Interviewer: The target is a helix-turn-helix transcriptional regulator from Gammaproteobacteria, possibly just one domain of it, and the binder is a nanobody.

Target sequence: EPKESGGSMKEYLLVPELMEMLRCSRATLYREIRAGRIPKPFRLSRGKSAWHKDDVKRIIEQRRVAANAGQ

Starting nanobody: DVQLQASGGGSVQAGGSLRLSCVASQNLDSDYLEGWYRQVPGSQRERVALIFGDIDLYAGSVEGRFTISRDNAKNSIYLQMNNLKPEDSAVYYCRAFRDSGYWGQGTQVTVSS

Co-folded model of the target and the binder:
Amino acid sequence: EPKESGGSMKEYLLVPELMEMLRCSRATLYREIRAGRIPKPFRLSRGKSAWHKDDVKRIIEQRRVAANAGQ
Amino acid sequence: DVQLQASGGGSVQAGGSLRLSCVASQNLDSDYLEGWYRQVPGSQRERVALIFGDIDLYAGSVEGRFTISRDNAKNSIYLQMNNLKPEDSAVYYCRAFRDSGYWGQGTQVTVSS
Repeated sequence: EPKESGGSMKEYLLVPELMEMLRCSRATLYREIRAGRIPKPFRLSRGKSAWHKDDVKRIIEQRRVAANAGQ
Repeated sequence: DVQLQASGGGSVQAGGSLRLSCVASQNLDSDYLEGWYRQVPGSQRERVALIFGDIDLYAGSVEGRFTISRDNAKNSIYLQMNNLKPEDSAVYYCRAFRDSGYWGQGTQVTVSS
């Protein structure tokens, strides 16, 4: 039987991927980081910043909660 | 090189269902960002759904009707489309984003009233 593979070492999003997920501009993304509404990325390599899946989950959940509360 | 093949399109009456499939030529990392987009002639492609691990997002116009999913054993992502409307008619494309950002071949969905 096939086994589910563990991909935890690759569970991160790069800046362009998070921008696509949030539908925001780079300027908006960095404004949100400065305001503390989006956590600071870690440096994956030179010139590449990333967020772990856990940070991404928190960002998405916070947006879902805010959208529901605004009803 | 990862090659993506979308299939499962067709013609259905409004209120019907379709399941789209997108199979990759090589293993897709389940932690990578993948998604479904659609395009009506004369318009830009619009985002329908994204999946990243256990996180999924939907366009507001399809939320509650469409479900994206992934089967790592089959190197595939799916889009289950329920309660289809004529406005859902489009060519549907799948995409994997990591590194080079590949588009799959499109599959036509036509919903008649």

Where is the site?

Designer: It spans the target's loop and strand from Lys10 to Leu14, a helix bearing Glu17, Glu20 and Met21, and a helical stretch from Lys53 to Ile60, mixing hydrophobic and charged side chains. Numbering runs sequentially along each chain, without an antibody scheme. All structures and binding outcomes here are predictions from modeled complexes, not measurements.

Interviewer: Starting from that baseline, the first step changes the binder's leucine 33 to threonine, leucine 50 to histidine, phenylalanine 52 to isoleucine and arginine 98 to glycine. What happens?

Designer: In CDR1, Leu33 rests on target Glu17. In CDR2, Leu50 meets target Glu20 and Met21, while Phe52 lies against Glu11, Tyr12, Leu13, Met21 and Lys53. Arg98 in CDR3 hydrogen-bonds to the target's Tyr12 backbone and pairs with Glu17. The variant ranks far worse, with no reliable placement, probably because it removes packing and polar anchors together.

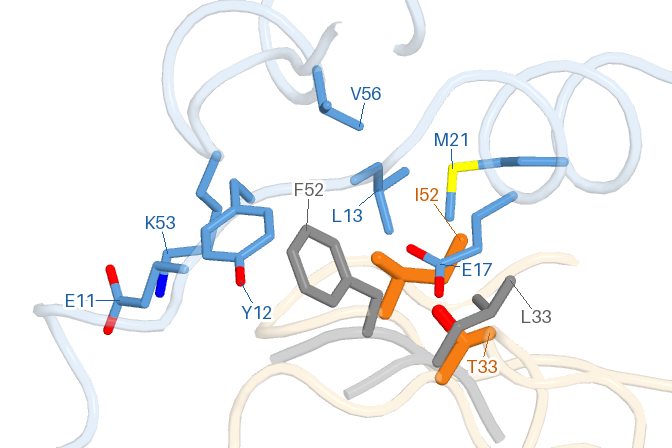
Phenylalanine 52 to isoleucine and leucine 33 to threonine on the earlier pose, with old side chains gray, new ones orange, and target residues including Leu13, Glu17 and Met21 blue. Each close-up shows one of several predicted models, with close polar atoms joined by dashes; the text follows the consensus of the predictions, so the two can differ.

Interviewer: What about aspartate 31 to asparagine with glycine 101 to serine?

Designer: Asp31 in CDR1 touches target Lys10 and Glu11, uncomfortably near the latter's negative charge. Gly101 in CDR3 has no lasting contact. The pair is predicted to improve binding and becomes the baseline. Asn31 hydrogen-bonds to the target's Tyr12 backbone, and binder Arg95 gains a salt bridge to Glu20. Ser101 stays off the interface, so trading repulsion for a hydrogen bond is a plausible explanation, though neither change is tested alone.

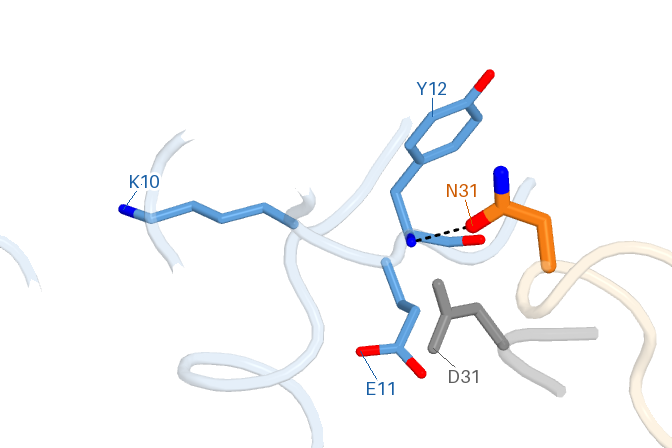
Aspartate 31 to asparagine near target Lys10, Glu11 and Tyr12, with the old binder laid onto the new pose.

Interviewer: Now take serine 30 to isoleucine, leucine 50 to glutamate, phenylalanine 52 to aspartate and arginine 95 to asparagine.

Designer: Ser30 touches target Glu11, Leu50 grazes Glu20 and Met21, Phe52 covers the patch around Leu13, and Arg95 pairs with Glu20. Computed binding drops sharply, and the pose is uncertain. Adding acids near the target's glutamates while removing a positive partner likely costs a great deal.

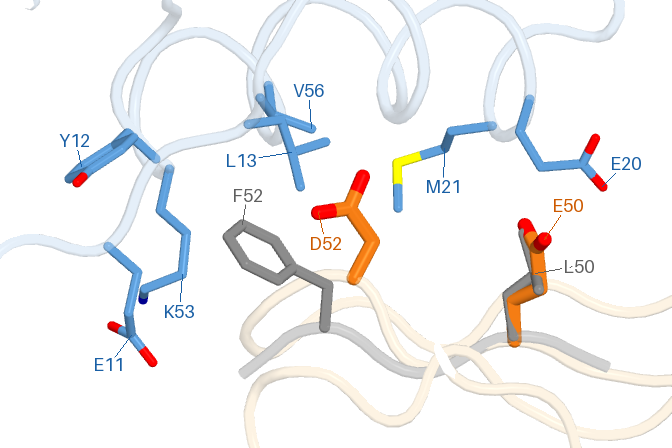
Phenylalanine 52 to aspartate and leucine 50 to glutamate on the earlier pose, near target Glu11, Leu13, Glu20 and Met21.

Interviewer: And phenylalanine 52 to tryptophan with phenylalanine 97 to methionine?

Designer: Phe52 contacts target Glu11, Tyr12, Leu13 and Lys53, and Phe97 in CDR3 lies on Pro16, Glu17 and Glu20. This step ranks better, and both changes are carried forward. Trp52 also reaches target Met21 and Val56, Met97 keeps the same partners, and binder Asp99 now touches Leu14 and escapes repulsion from Glu17. The larger ring may fill the hydrophobic patch more fully, but the credit belongs to the pair.

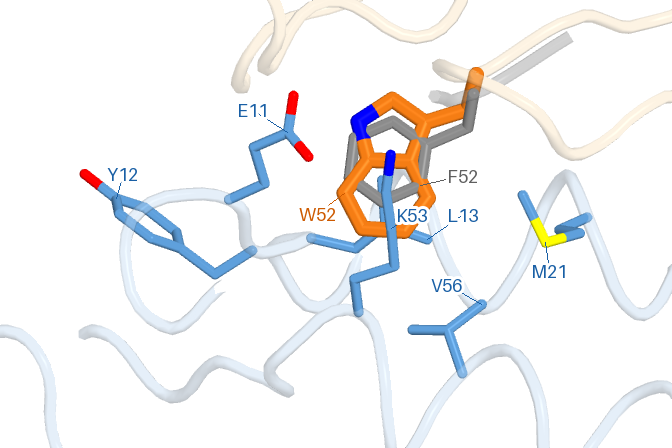
Phenylalanine 52 to tryptophan among target Tyr12, Leu13, Met21, Lys53 and Val56.

Interviewer: How do asparagine 31 to valine, aspartate 54 to glutamate, arginine 95 to proline and arginine 98 to asparagine fare?

Designer: Asn31 and Arg98 hydrogen-bond to the target's Tyr12 backbone. Salt bridges join Asp54 to target Lys53 and Lys57, Arg95 to Glu20, and Arg98 to Glu17. The calculation strongly disfavors this set and finds no dependable pose. Much of the polar network is presumably lost, and proline may distort the base of CDR3.

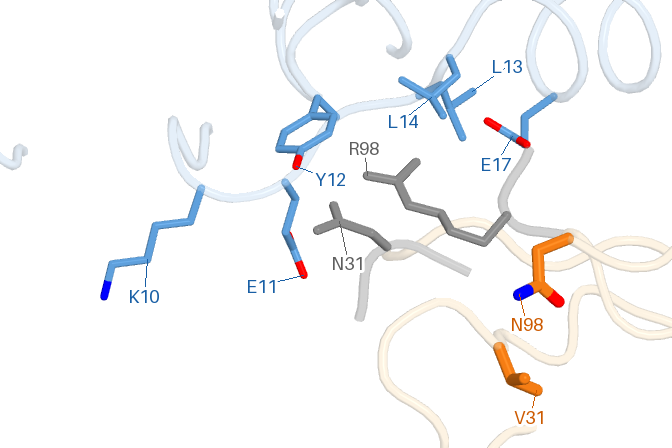
Arginine 98 to asparagine and asparagine 31 to valine on the earlier pose, beside target Tyr12 and Glu17.

Interviewer: Within CDR2, consider tryptophan 52 to phenylalanine, glycine 53 to glutamine, aspartate 54 to isoleucine and aspartate 56 to tryptophan.

Designer: Trp52 covers the target's Leu13 patch and Asp54 pairs with its lysines, while Gly53 and Asp56 only brush Lys53 and Arg64, respectively. Predicted binding is much weaker, without a settled pose. Phenylalanine serves in earlier baselines, so I suspect the lost charge pairing or the added bulk.

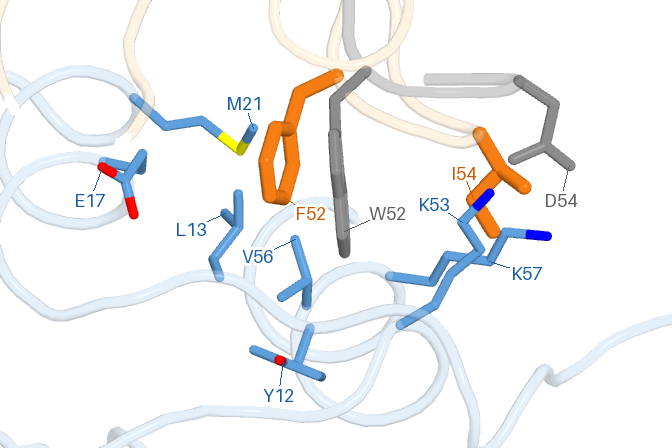
Tryptophan 52 to phenylalanine and aspartate 54 to isoleucine on the earlier pose, near target Met21, Lys53 and Lys57.

Interviewer: What comes of tryptophan 52 to leucine plus aspartate 99 to tyrosine?

Designer: Trp52 spans that same patch. Asp99 in CDR3 touches target Leu14, makes a backbone hydrogen bond to Glu17 and pairs with Lys48. The result ranks far worse and cannot be placed with confidence. Leucine may cover too little surface, or tyrosine may crowd the loop.

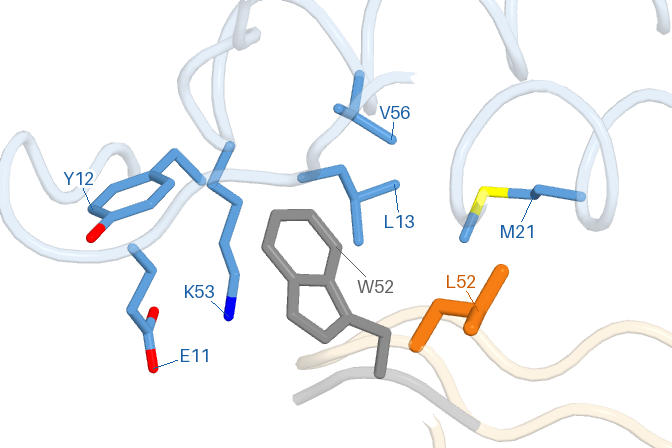
Tryptophan 52 to leucine on the earlier pose, facing target Leu13, Met21 and Val56.

Interviewer: Suppose we make aspartate 56 to asparagine, leucine 57 to glutamate, methionine 97 to phenylalanine and arginine 98 to tyrosine.

Designer: Asp56 skims target Arg64, Leu57 sits on Met21, and Met97 lies along Pro16, Glu17 and Glu20. Arg98 engages target Tyr12, Leu14 and Glu17. These changes are predicted to impair binding severely, leaving the pose unresolved. Losing the arginine and putting a charge against methionine are both plausible causes.

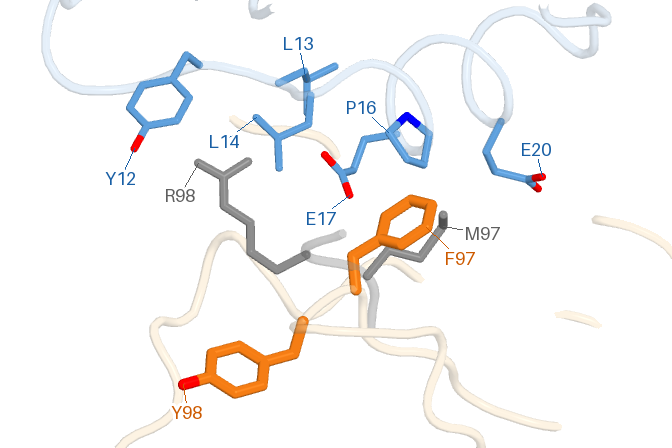
Methionine 97 to phenylalanine and arginine 98 to tyrosine on the earlier pose, by target Tyr12, Pro16 and Glu17.

Interviewer: What of leucine 33 to serine, aspartate 54 to leucine, isoleucine 55 to arginine and aspartate 99 to phenylalanine?

Designer: Leu33 rests on target Glu17 and Glu20, and Ile55 on Val56 and Lys57. Asp54 and Asp99 both pair with target lysines. Computed binding falls steeply, and no clear pose emerges. CDR2 would now present a positive charge to Lys53 and Lys57, which likely repel it.

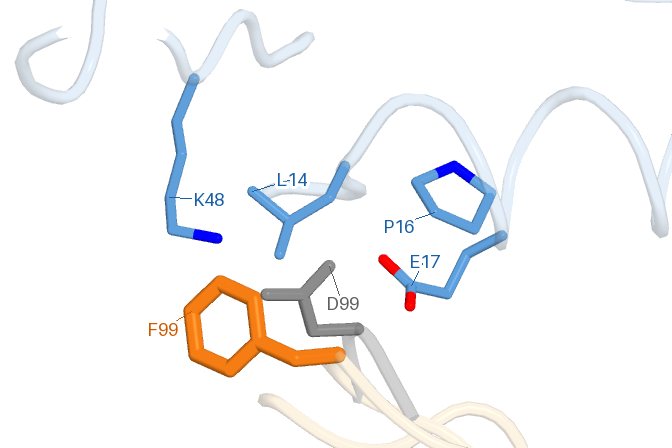
Aspartate 99 to phenylalanine on the earlier pose, near target Leu14, Glu17 and Lys48.

Interviewer: And leucine 50 to arginine with glycine 53 to tyrosine?

Designer: Both contacts are light: Leu50 with target Glu20 and Met21, Gly53 with Lys53. The pair ranks far worse, with no trustworthy placement. The old contacts don't explain that, though there may be little room for such large replacements.

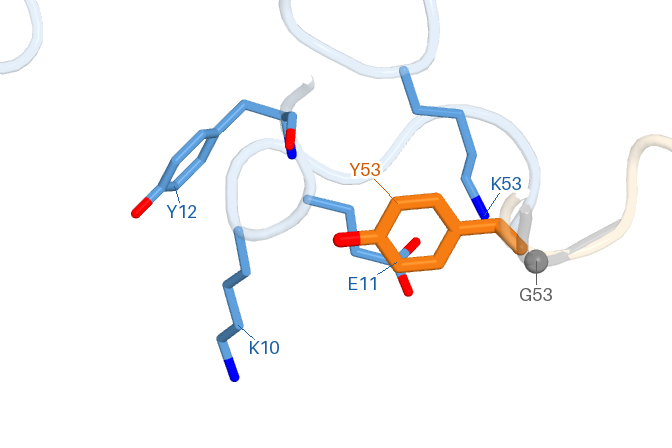
Glycine 53 to tyrosine on the earlier pose, beside target Glu11 and Lys53.

Interviewer: Another step combines asparagine 31 to phenylalanine, leucine 33 to tyrosine, aspartate 56 to glutamate and arginine 98 to tyrosine.

Designer: Asn31 and Arg98 hold the target's Tyr12 backbone, Leu33 meets Glu17 and Glu20, and Asp56 hardly reaches Arg64. The combination is heavily disfavored by the calculation, and its pose is doubtful. The rings probably cannot reproduce the hydrogen bonds to that strand.

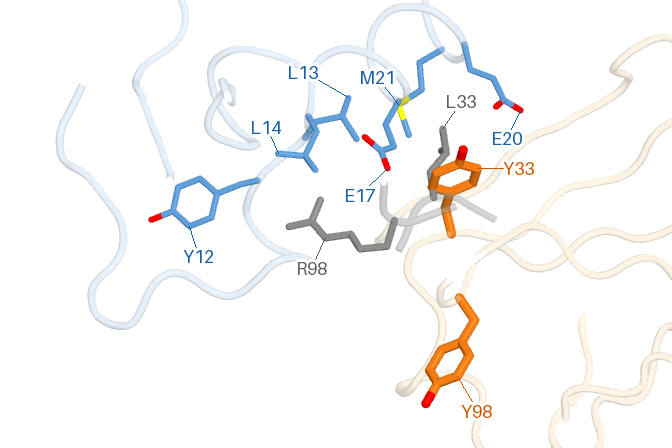
Leucine 33 to tyrosine and arginine 98 to tyrosine, with target Tyr12, Glu17 and Glu20.

Interviewer: How about asparagine 31 to threonine, leucine 33 to phenylalanine, isoleucine 55 to valine and arginine 95 to tyrosine?

Designer: Asn31 bonds to the target's Tyr12 backbone, Leu33 lies on Glu17 and Glu20, Ile55 touches Val56 and Lys57, and Arg95 pairs with Glu20. The step is predicted to weaken binding greatly and gives no firm pose. Losing that salt bridge while crowding the helix could account for it.

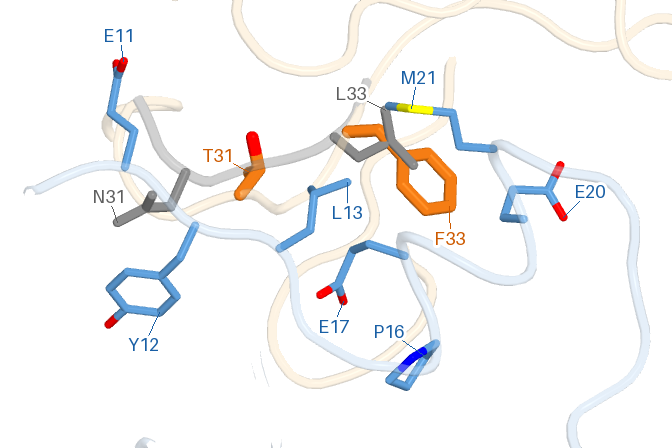
Leucine 33 to phenylalanine and asparagine 31 to threonine on the earlier pose, near target Tyr12, Glu17 and Glu20.

Interviewer: What does arginine 98 to isoleucine do alongside aspartate 99 to asparagine?

Designer: Arg98 grips target Tyr12, Leu14 and Glu17, while Asp99 contacts Leu14, Glu17 and Lys48. Computed binding goes down. Ile98 only grazes Glu17 and Asn99 has no stable contact, although binder Tyr37 gains packing against Glu20. The loss of this loop's hydrogen bonds and salt bridges is the likely reason.

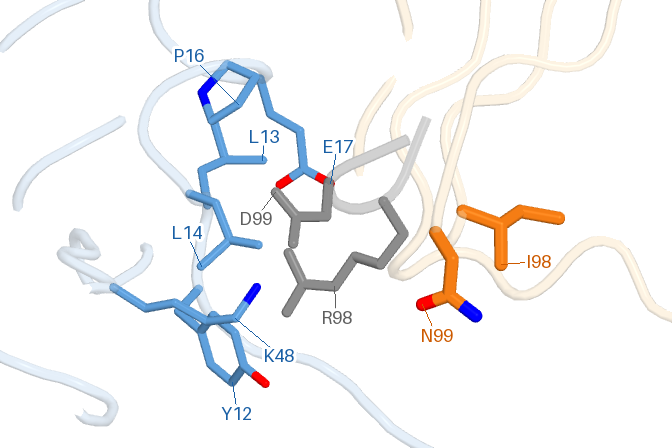
Arginine 98 to isoleucine and aspartate 99 to asparagine, by target Tyr12, Leu14, Glu17 and Lys48.

Interviewer: Take tyrosine 32 to tryptophan, glycine 53 to alanine, aspartate 56 to leucine and aspartate 99 to glycine.

Designer: Tyr32 has no regular contact, Gly53 and Asp56 brush target Lys53 and Arg64, and Asp99 engages Leu14, Glu17 and Lys48. The calculation favors this set, making it the baseline. Ala53 packs against target Glu11. Gly99 gives up the Lys48 salt bridge but keeps the backbone hydrogen bond to Glu17, and binder Arg98 now makes one too. Trp32 and Leu56 make no persistent contact. A snugger fit may be responsible, but no single change can be credited.

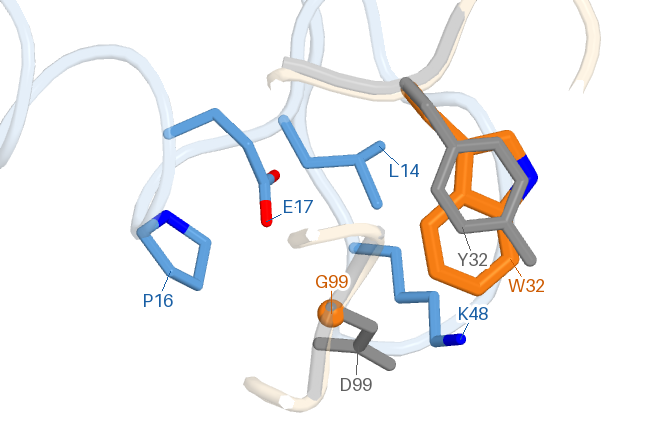
Aspartate 99 to glycine and tyrosine 32 to tryptophan, shown with target Leu14, Glu17 and Lys48.

Interviewer: From there, what about leucine 33 to arginine and methionine 97 to valine?

Designer: Both lie on the target's helix, Leu33 against Glu17, Glu20 and Met21, and Met97 against Pro16, Glu17 and Glu20. The variant ranks far worse and lacks a convincing pose. Despite the nearby acids, arginine may not fit where leucine does, and valine may fall short.

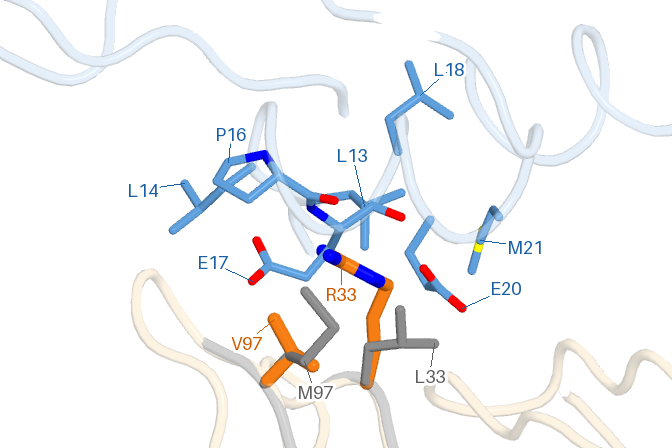
Leucine 33 to arginine and methionine 97 to valine on the earlier pose, along target Pro16, Glu17, Glu20 and Met21.

Interviewer: And asparagine 31 to glutamate with leucine 33 to histidine?

Designer: Asn31 touches target Glu11 and bonds to the Tyr12 backbone, while Leu33 covers Glu17, Glu20 and Met21. Predicted binding declines sharply. Glu31 touches just Lys10, and His33 loses Glu20. Binder Arg98 regains its salt bridge to Glu17 but leaves Leu14. The missing hydrogen bond and thinner packing probably outweigh that gain.

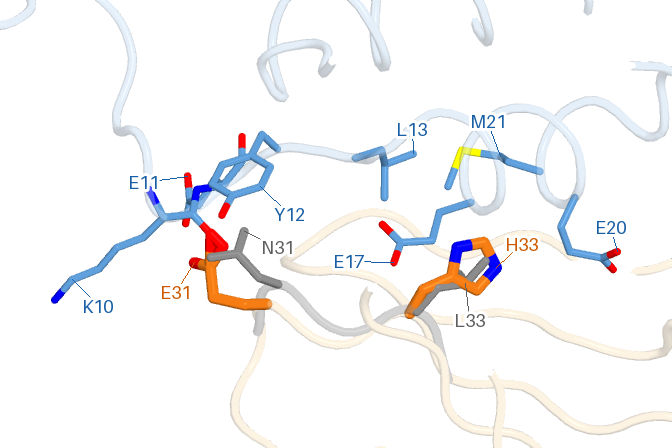
Leucine 33 to histidine and asparagine 31 to glutamate, near target Lys10, Tyr12, Glu17 and Met21.

Interviewer: What follows from leucine 50 to arginine and arginine 98 to alanine?

Designer: Leu50 rests on target Met21, and Arg98 packs along Tyr12 and Leu14, with hydrogen bonds to Tyr12 and Glu17. The pair is strongly disfavored by the calculation, with no credible pose. Alanine cannot reach along the strand, and arginine is presumably a poor neighbor for methionine.

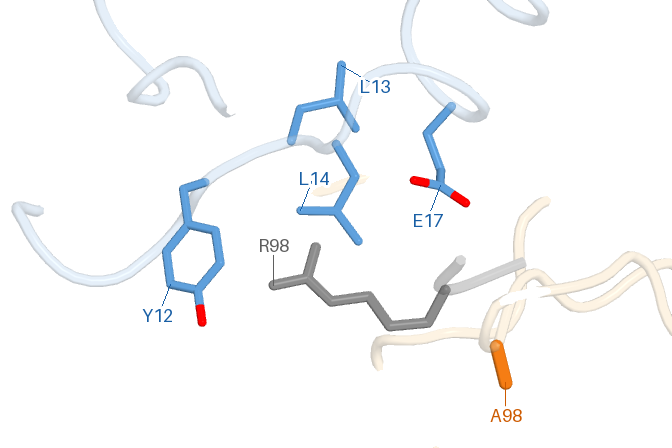
Arginine 98 to alanine on the earlier pose, beside target Tyr12, Leu14 and Glu17.

Interviewer: How does tryptophan 52 to phenylalanine fare with leucine 57 to glutamine?

Designer: Trp52 spans the patch including target Leu13, Met21 and Val56, and Leu57 touches Met21 and Ile60. The ranking is about the same, so the baseline stands. Phe52 loses only Met21, while Gln57 keeps Met21 and loses Ile60. Either ring seems adequate here, which cautions against crediting tryptophan alone for the earlier gain.

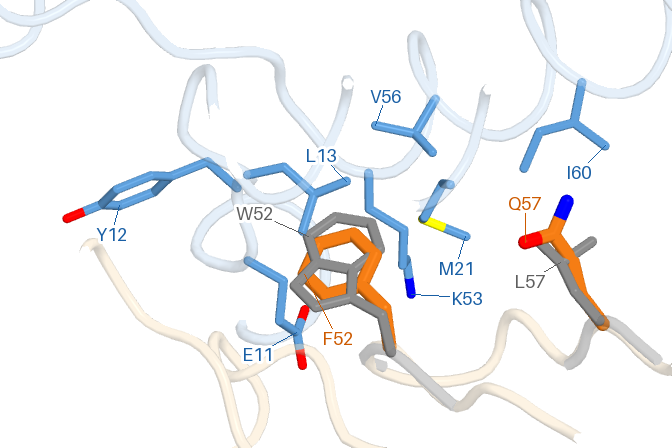
Tryptophan 52 to phenylalanine and leucine 57 to glutamine, with target Leu13, Met21, Val56 and Ile60.

Interviewer: And leucine 33 to arginine with isoleucine 55 to alanine?

Designer: Leu33 sits on target Glu17, Glu20 and Met21, and Ile55 on Val56 and Lys57. Computed binding goes far down, and the placement is unreliable. Packing probably suffers on both helices at once.

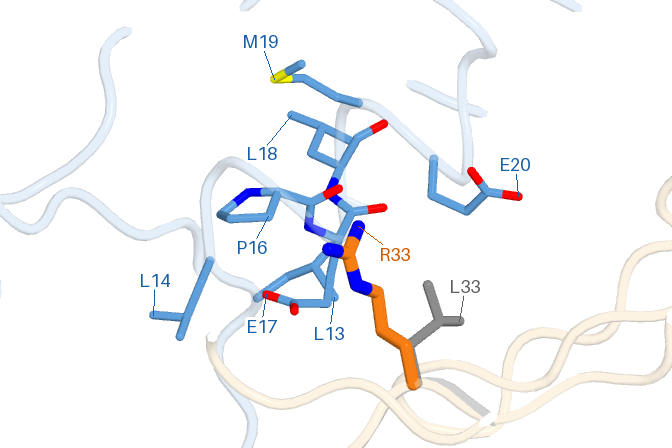
Leucine 33 to arginine on the earlier pose, near target Glu17 and Glu20.

Interviewer: Which design is best overall?

Designer: The baseline set in step fourteen, which ranks far better than the start and has a confidently predicted interface. It carries Asn31, Trp32, Trp52, Ala53, Leu56, Met97, Gly99 and Ser101.

Final sequence: DVQLQASGGGSVQAGGSLRLSCVASQNLDSNWLEGWYRQVPGSQRERVALIWADILLYAGSVEGRFTISRDNAKNSIYLQMNNLKPEDSAVYYCRAMRGSSYWGQGTQVTVSS

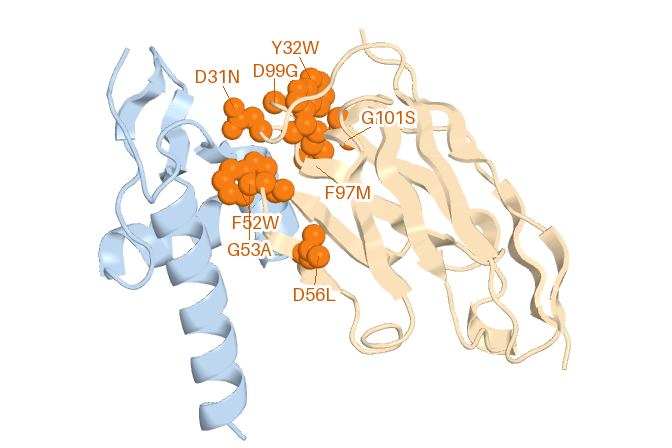
The final complex, with the target pale blue, the binder pale orange and side chains that differ from the start as orange spheres.

Interviewer: What does this target want from a binder?

Designer: The predictions favor an aromatic ring at binder position 52 over the target's Leu13 patch, with hydrophobic support from Leu33, Leu50, Ile55 and Met97. Position 57 appears to tolerate glutamine as well as leucine. They favor binder Asn31 and Arg98 bonding to the target's Tyr12 backbone, Asp54 facing Lys53 and Lys57, and Arg95 facing Glu20, where framework Tyr37 and Arg47 also hydrogen-bond. Small residues suit binder positions 53 and 99.

They disfavor acids at binder position 31, charges or rings at 33 and 50, nonaromatic residues at 52, and replacing Asp54, Arg95 or Arg98. Because the changes come in groups, these preferences remain inferences from the combinations tried.